# Shaping a minibinder for the B30.2 domain of butyrophilin 1A1

The target was the B30.2/SPRY domain of human butyrophilin subfamily 1 member A1: SKERLLEELKWKKATLHAVDVTLDPDTAHPHLFLYEDSKSVRLEDSRQKLPEKTERFDSWPCVLGRETFTSGRHYWEVEVGDRTDWAIGVCRENVMKKGFDPMTPENGFWAVELYGNGYWALTPLRTPLPLAGPPRRVGIFLDYESGDISFYNMNDGSDIYTFSNVTFSGPLRPFFCLWSSGKKPLTICPIADGP

We start from this 82-residue minibinder: MKVEDLVKNDTKEDYKRAYEIAKDLSDEEAQRLIKAVKKQANKEKFSWSAKKKLIKAYKEAQGTPDPRIALKYYAKFLIDNL

Backbone model:
């Protein structure tokens, strides 16, 4: 009741900072296929023949958003649908993209995931998340100065998880991974007042 | 010999031995051997099919606080895919 109203207000305040995120093909793992004007991504078993780039993931099947954040508050939404395995969040621009280094806050990643029918925050040992049901759409809110990254379940407006008290440094970027091949993509949602 | 030396030759037999002794290791020994096993796994040029299995091993290992169980996931991957 009162706590629920406060959570809804917190979420509504976050939505005031909506940004139009698009995926950056130069960072995309070769098995990730982008489409819908770089708003959607799927993991395919076939490999794209792409030039090697320092900014491209070569092991973790991940891709970054084009947008970089050095300050302020930023909000975006991702349609995750009924996919079985994914991760979404924020990372530092300068994270190691080669090899299988752990994707943790120590290494510059702040994300939540669905893996093996469970939901976790990507902390060092993975923190299980007690979700009432599978989210179809997740809102991500970055407050650079406060050091907070919040994840909202758009099914009911509830808070999924918040990384708190982070001292951010340097540019941060939206972050997306797919852990399994599937028919349904991850899709970045359009902002409410745009086409 | 140090526990991490069990896998210095990067052979299937090394990883079978690591798998077999995992239950007998202390937390610290298991963690040292995991570090060595992961270092070798990251050096190998695996096919995409094998890399998907390595991703699975990493996720399974991250899902347990017991380093002996985590070690078994990495060793099993190498036994099966080298």
């Amino acid at each position: 009741s009162k706590e629920r109203l406060l959570e809804e207000l917190k979420w509504k305040k976050a939505t005031l900072h909506a940004v139009d995120v698009t995926l950056d093909p130069d960072t995309a793992h070769p098995h990730l296929f982008l489409y819908e004007d770089s708003k959607s991504v799927r993991l395919e078993d076939s490999r794209q023949k792409l030039p090697e780039k320092t900014e491209r993931f070569d092991s973790w099947p991940c891709v970054l958003g084009r947008e970089t954040f050095t300050s302020g508050r930023h909000y975006w939404e991702v349609e995750v649908g009924d996919r079985t395995d994914w991760a979404i969040g924020v990372c530092r621009e300068n994270v190691m993209k080669k090899g299988f280094d752990p994707m943790t806050p120590e290494n510059g990643f702040w994300a939540v995931e669905l893996y093996g029918n469970g939901y976790w925050a990507l902390t060092p040992l993975r923190t299980p998340l007690p979700l009432a049901g599978p989210p179809r759409r997740v809102g991500i809110f970055l407050d650079y100065e406060s050091g907070d990254i919040s994840f909202y379940n758009m099914n009911d407006g509830s808070d999924i998880y918040t990384f708190s008290n982070v001292t951010f440094s340097g540019p941060l970027r939206p972050f997306f991974c797919l852990w399994s091949s599937g028919k349904k993509p991850l899709t970045i949602c359009p902002i409410a007042d745009g086409p | 010999m140090k526990v991490e030396d069990l896998v210095k030759n990067d052979t299937k037999e090394d990883y079978k031995r690591a798998y077999e002794i995992a239950k007998d290791l202390s937390d610290e020994e298991a963690q040292r051997l995991i570090k060595a096993v992961k270092k070798q796994a990251n050096k190998e040029k695996f096919s995409w099919s094998a890399k998907k299995k390595l991703i699975k091993a990493y996720k399974e290992a991250q899902g347990t606080p017991d380093p002996r169980i985590a070690l078994k996931y990495y060793a099993k991957f190498l036994i099966d895919n080298l």

The site consisted mostly of target loops, with aromatic residues such as Trp60, Phe100 and Trp179 alongside the charged Asp45 and Arg126. Strands contributed Leu43, Glu113 and Tyr115. The binder's fourth helix lay across this surface. Every structure and outcome here was computed, and none was verified by experiment.

## Helix 4 and the target's Phe100 loop

The first trial combined Trp48Val and Ile55Ala in helix 4. Trp48 had rested against target His29, His31, Leu43, Asp45 and Pro61, and Ile55 against Trp60, Pro61, Phe100 and Trp179. The prediction classified this mutant as strongly affinity-reducing, so the starting design remained the running best. The variant could not be placed reliably, perhaps because too much nonpolar surface had gone.

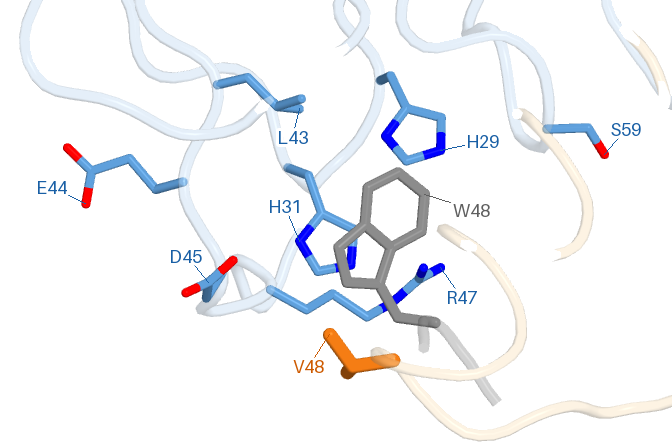
Trp48Val near target His29, His31 and Asp45, with the old side chain gray, the new one orange and target residues blue. Throughout, dashed lines are the polar contacts of just the one model drawn; some don't hold up in repeat predictions, and the text doesn't count them.

Trial 2 made Lys38Gln in helix 3, where the lysine grazed target Pro102. Benchmarked against the running best, the variant ranked higher for predicted binding and was carried forward. Glutamine grazed the same proline, so the contacts did not explain the gain.

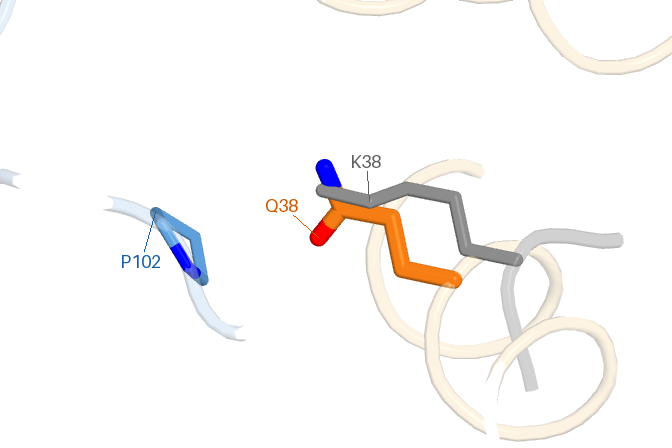
Lys38Gln beside target Pro102.

Trial 3 paired Leu54Val with Lys56Tyr. The leucine had leaned on target Phe100, and the lysine had just reached Tyr115. With these applied, binding was expected to weaken greatly, and they were dropped. Tyr56 engaged target Tyr115 and Trp179, but Val54 lost Phe100 and the binder shifted. The added contacts may have come at the cost of the overall fit.

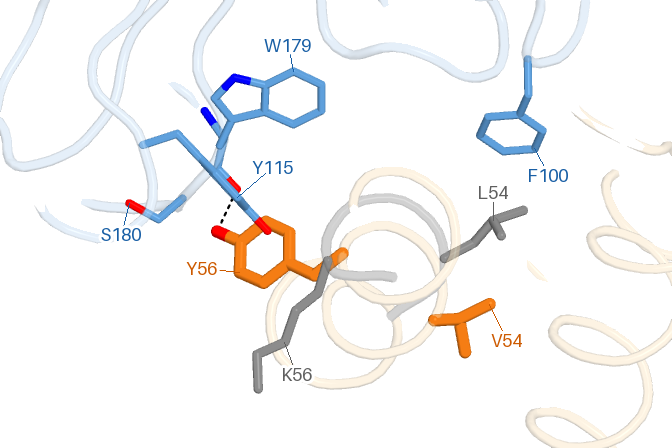
Lys56Tyr and Leu54Val with target Phe100, Tyr115 and Trp179.

Trial 4 joined Ala41Ile, at a helix 3 position without lasting target contact, to Leu54Gly, which removed that same leucine from target Phe100. The prediction: a better binder, and the new running best. Ile41 now lay against Phe100, which Gly54 only skimmed, while binder Trp48 gained a hydrogen bond to target Asp45 and binder Lys51 met Ser59. Helix 3 may have taken over covering the ring, though neither substitution was tested alone.

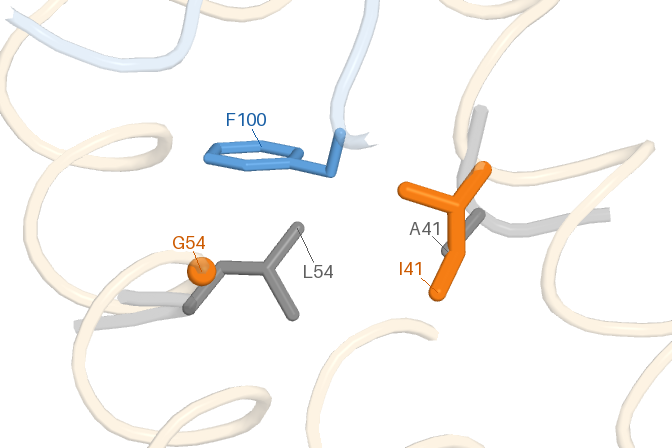
Leu54Gly and Ala41Ile around target Phe100.

Trial 5 brought Ile41Val, Ile55Arg and Lys59Thr. Both isoleucines had touched target Phe100, while Lys59 formed a salt bridge with Glu113 and lay along Tyr115 and Trp179. In the model, the variant seemed to bind far less strongly than the running best. The binder moved, Val41 lost contact and the salt bridge disappeared. Putting arginine's charge among nonpolar rings probably added to the cost.

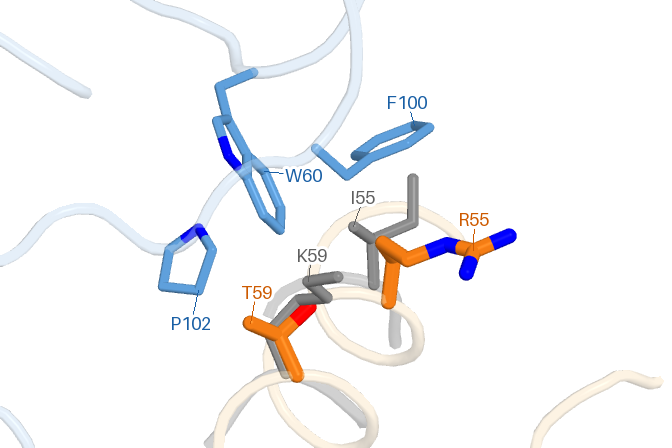
Lys59Thr and Ile55Arg near target Trp60, Phe100 and Pro102, with the old binder laid onto the new pose.

Trial 6 tested Tyr58Val, where the binder's ring met target Trp60 and Phe100. The substitution appeared to impair predicted binding and was set aside. Valine kept those partners, but a small branched side chain presumably covered them less well.

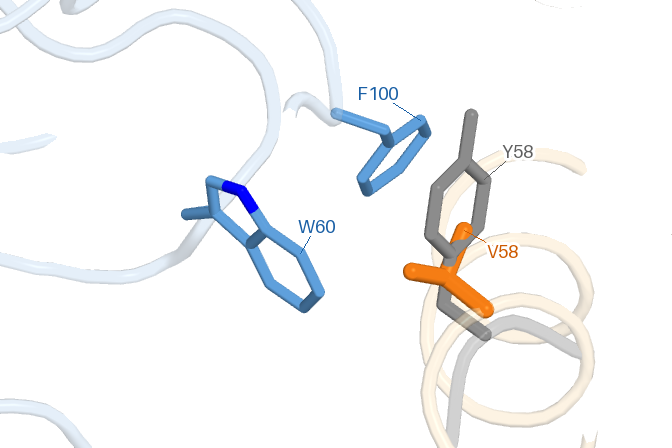
Tyr58Val against target Trp60 and Phe100.

Trial 7 made Asn42Phe in helix 3. The asparagine had sat against target Gly99 and hydrogen-bonded to the backbone of Phe100. This mutant's computed classification was strongly affinity-reducing. Phenylalanine met target Ser59, Trp60 and Phe100 in an altered pose, and binder Lys51 lost its bond to the Asp58 backbone. A ring cannot replace an amide's hydrogen bond, which may have helped position the binder.

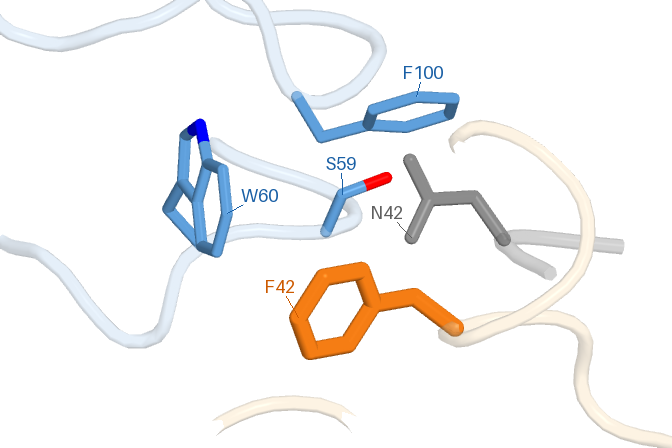
Asn42Phe near target Ser59, Trp60 and Phe100, with the old binder superimposed on the new pose.

## Along helix 4, from target Asp45 to Arg126

Trial 8 combined Trp48Tyr, Lys52His and Ile55Val. Trp48 had lain by the target histidines, Lys52 had formed a salt bridge with Asp45, and Ile55 had touched Trp60, Pro61 and Phe100. Against the running best, the variant ranked far lower for predicted binding. No dependable pose emerged, so we cannot apportion blame, although each substitution looked fairly conservative.

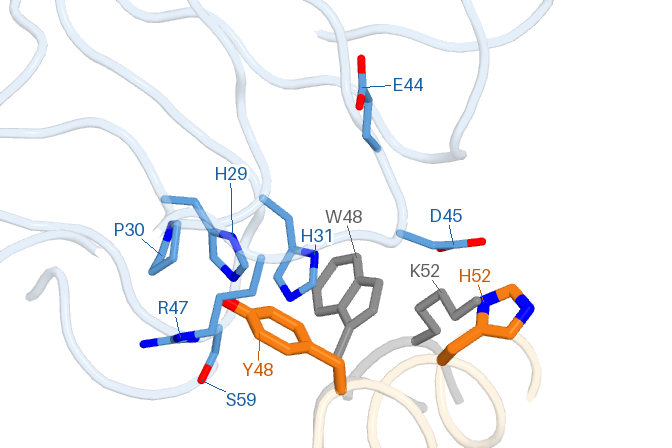
Trp48Tyr and Lys52His near target His29, His31 and Asp45, with the variant laid onto the earlier design's pose.

Trial 9 made Lys51Arg and Lys59Met. Lys51 had bonded to the target's Asp58 backbone and touched Ser59 and Phe100, while Lys59 paired with Glu113. With both applied, binding was expected to weaken sharply. Arg51 kept only the backbone bond, and Met59 lay among the target's aromatics without a salt bridge. Either loss could have mattered.

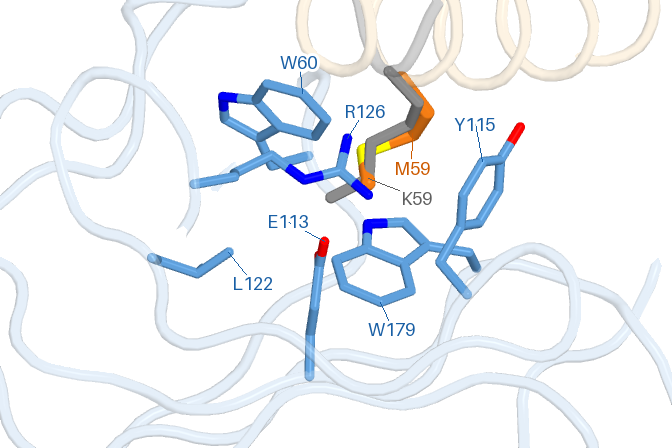
Lys59Met among target Trp60, Glu113, Tyr115 and Trp179.

Trial 10 paired Trp48Gln, at the target's histidines and Leu43, with Gln62Tyr, where glutamine brushed target Leu125 and Arg126. The prediction: a much worse binder. Gln48 traded the tryptophan's packing for a hydrogen bond to target Arg47, while Tyr62 engaged Pro102, Met103 and Arg126. Those additions apparently could not make up for the missing indole ring.

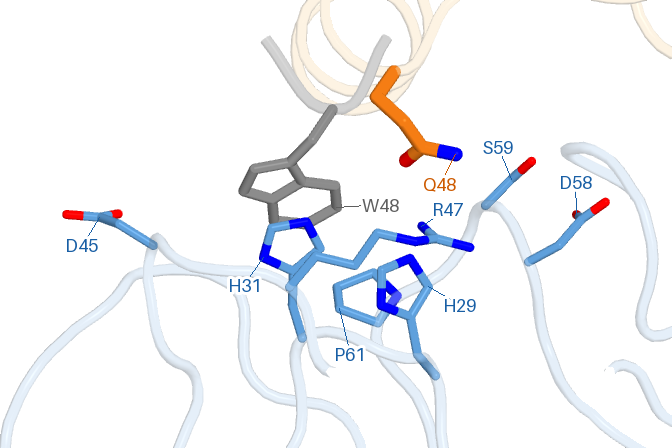
Trp48Gln near target His29, His31 and Arg47.

Trial 11 tested Lys59Trp alone, replacing the lysine that paired with target Glu113 but also sat near the positive Arg126. The modelled variant seemed to bind about as strongly as the running best and was not adopted. Tryptophan hydrogen-bonded to Glu113 and lay against target Tyr115, Trp120 and Arg126. Broad packing and relief of repulsion may have offset the lost salt bridge.

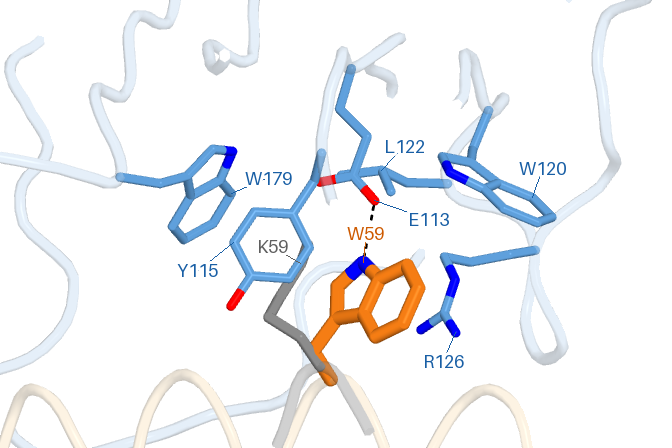
Lys59Trp with target Glu113, Tyr115, Trp120 and Arg126.

Trial 12 combined Gly54Ile and Ile55Val. The glycine had skimmed target Phe100, and the isoleucine had met Trp60, Pro61 and Phe100. The pair appeared to impair predicted binding. Ile54 reached Phe100, but Val55 exchanged Pro61 and Phe100 for Tyr115 and Trp179, and binder Lys51 left target Ser59. Moving bulk between these neighbors may have seated the helix less well.

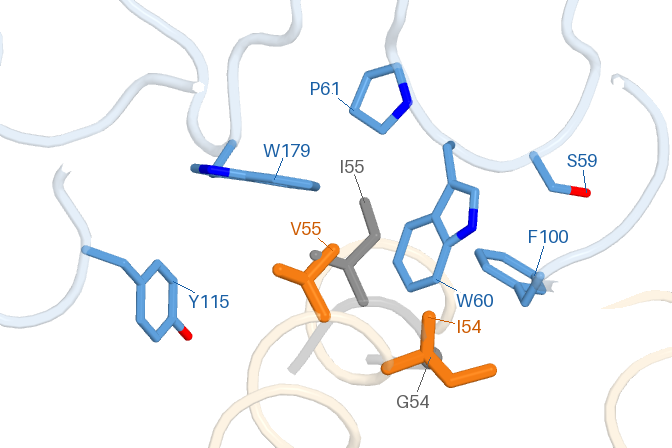
Ile55Val and Gly54Ile among target Trp60, Pro61, Phe100 and Trp179.

Trial 13 made Lys52Glu and Lys56Met, replacing the partner of target Asp45 and a lysine in glancing contact with Tyr115. The prediction classed this mutant as strongly affinity-reducing. Met56 settled against target Tyr115 and Trp179, but the salt bridge vanished, the binder shifted and its Asn42 left the Phe100 backbone. Repulsion between Glu52 and target Asp45 was a plausible contributor.

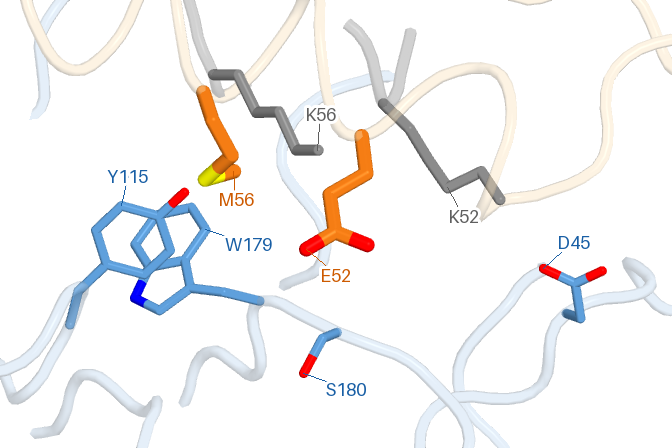
Lys52Glu and Lys56Met with target Asp45, Tyr115 and Trp179.

## Helix 3 and the rim around target Pro102 and Arg126

Trial 14 brought Glu44His, Gly54Ala and Gln62Met. The binder's Glu44 sat in a loop without stable target contact, Gly54 skimmed target Phe100, and Gln62 brushed Leu125 and Arg126. Benchmarked against the running best, the variant ranked higher for predicted binding, and all three were kept. Ala54 rested on Phe100, Met62 lightly touched the target's Pro102 and Arg126 loops, and His44 still lacked a steady partner. Binder Trp48 lost its bond to target Asp45, while Lys59 no longer sat near Arg126. Extra nonpolar contact and less repulsion may have helped, but no substitution could be credited individually.

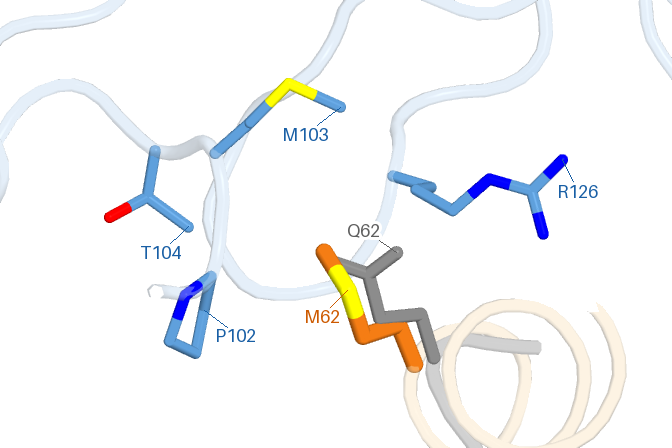
Gln62Met beside target Pro102, Met103, Thr104 and Arg126.

Trial 15 made Gln38Val, where glutamine grazed target Pro102. With it applied, binding was expected to weaken, so glutamine stayed. Valine made no lasting contact. So faint a loss explained little, though valine's poorer fit in helices may have played a part.

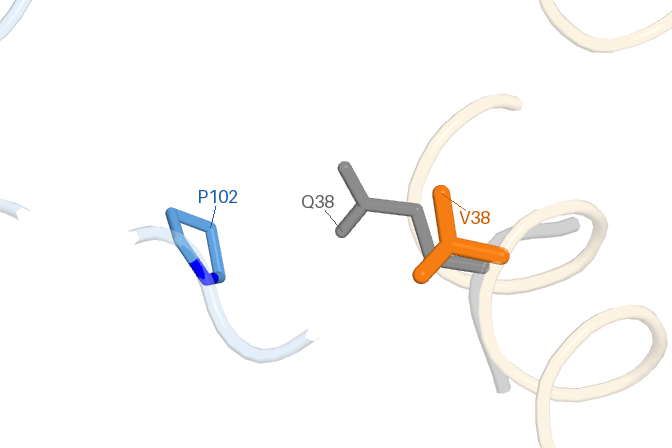
Gln38Val beside target Pro102.

Trial 16 tested Asn42Tyr, again replacing the amide that bonded to the target's Phe100 backbone. The prediction: a far worse binder. Tyrosine bonded to target Asp58 and touched Lys98 and Gly99, while binder Lys51 lost its Ser59 hydrogen bond and its Phe100 contact. As with phenylalanine, a large ring seemed to disturb the nearby polar network.

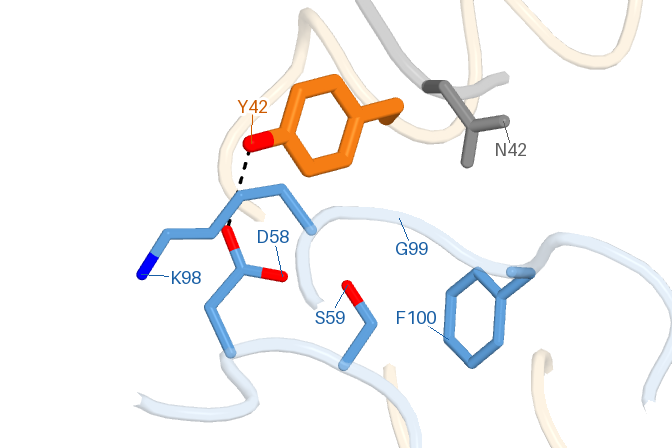
Asn42Tyr among target Asp58, Lys98, Gly99 and Phe100.

Trial 17 made Gly63Asn in helix 4, where glycine just reached target Arg126. In the model, the variant seemed to bind about as strongly as the running best, which stayed unchanged. Asparagine made fuller contact with Arg126, suggesting that extra contact at this edge was worth little.

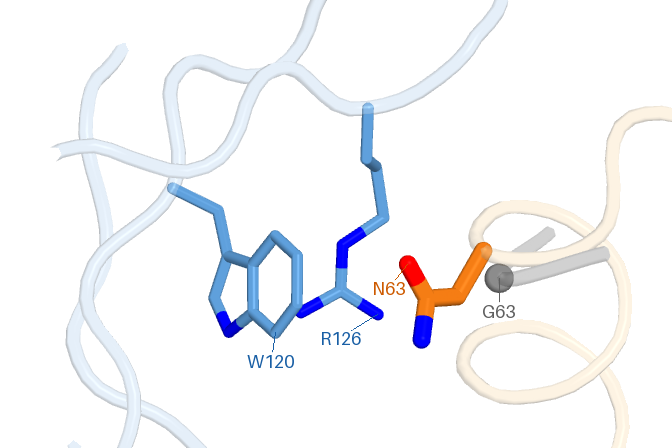
Gly63Asn near target Trp120 and Arg126.

Trial 18 combined Asn42Phe, Lys51Gln and Gly63Trp. Asn42 had bonded to the target's Phe100 backbone, Lys51 to Ser59 and the Asp58 backbone, and Gly63 had grazed Arg126. Together they appeared to impair predicted binding severely. Phe42 touched target Lys98 and Gly99, Gln51 only brushed His29 and Asp58, and Trp63 lay against Arg126. The lost hydrogen bonds probably outweighed the new packing.

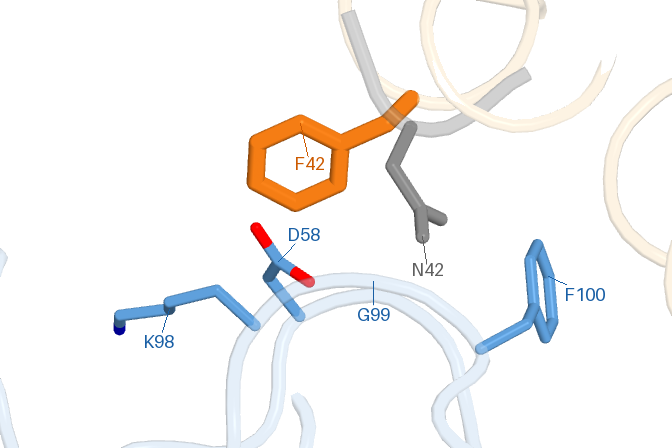
Asn42Phe with target Asp58, Lys98, Gly99 and Phe100.

## The interface as a whole

The best design overall came from trial 14: MKVEDLVKNDTKEDYKRAYEIAKDLSDEEAQRLIKAVQKQINKHKFSWSAKKKAIKAYKEAMGTPDPRIALKYYAKFLIDNL

It differed from the start by Lys38Gln, Ala41Ile, Glu44His, Leu54Ala and Gln62Met. Its predicted binding ranked far above the start's, and its interface was modelled with confidence.

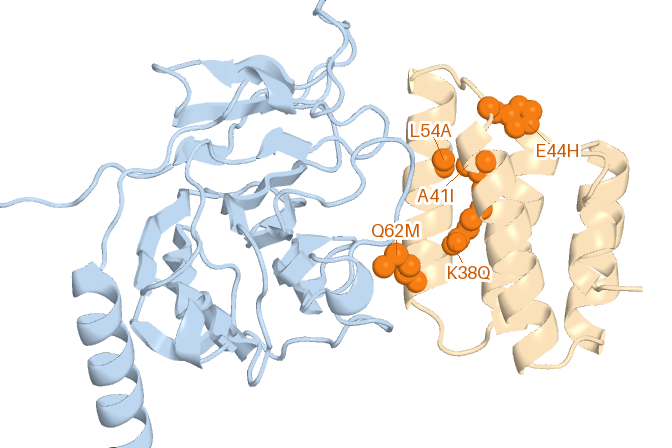
The final complex, with the target pale blue, the binder pale orange and side chains that differ from the start as orange spheres.

So what did this target want? The predictions favored a nonpolar ridge along binder helix 4: Trp48 against target His29, His31 and Leu43, with Ile55 and Tyr58 over Trp60 and Phe100. They also favored Ile41 together with a small residue at binder position 54, although those changes only came in combinations.

Around that ridge, they favored specific polar partners: binder Asn42 for the target's Phe100 backbone, Lys51 for Ser59 and the Asp58 backbone, and Lys52 for Asp45. Binder position 59 accepted lysine or tryptophan, each able to pack while bonding to target Glu113. At the rim, glutamine was preferred at binder position 38, and the best design carried methionine at 62.

The predictions argued against aromatic rings at binder position 42 and valine at 58. From combined substitutions, they also warned against shrinking Trp48 or Ile55, putting a charge at 55, or reversing the charge at 52. New contacts at the edges did not rescue variants that gave up these central interactions.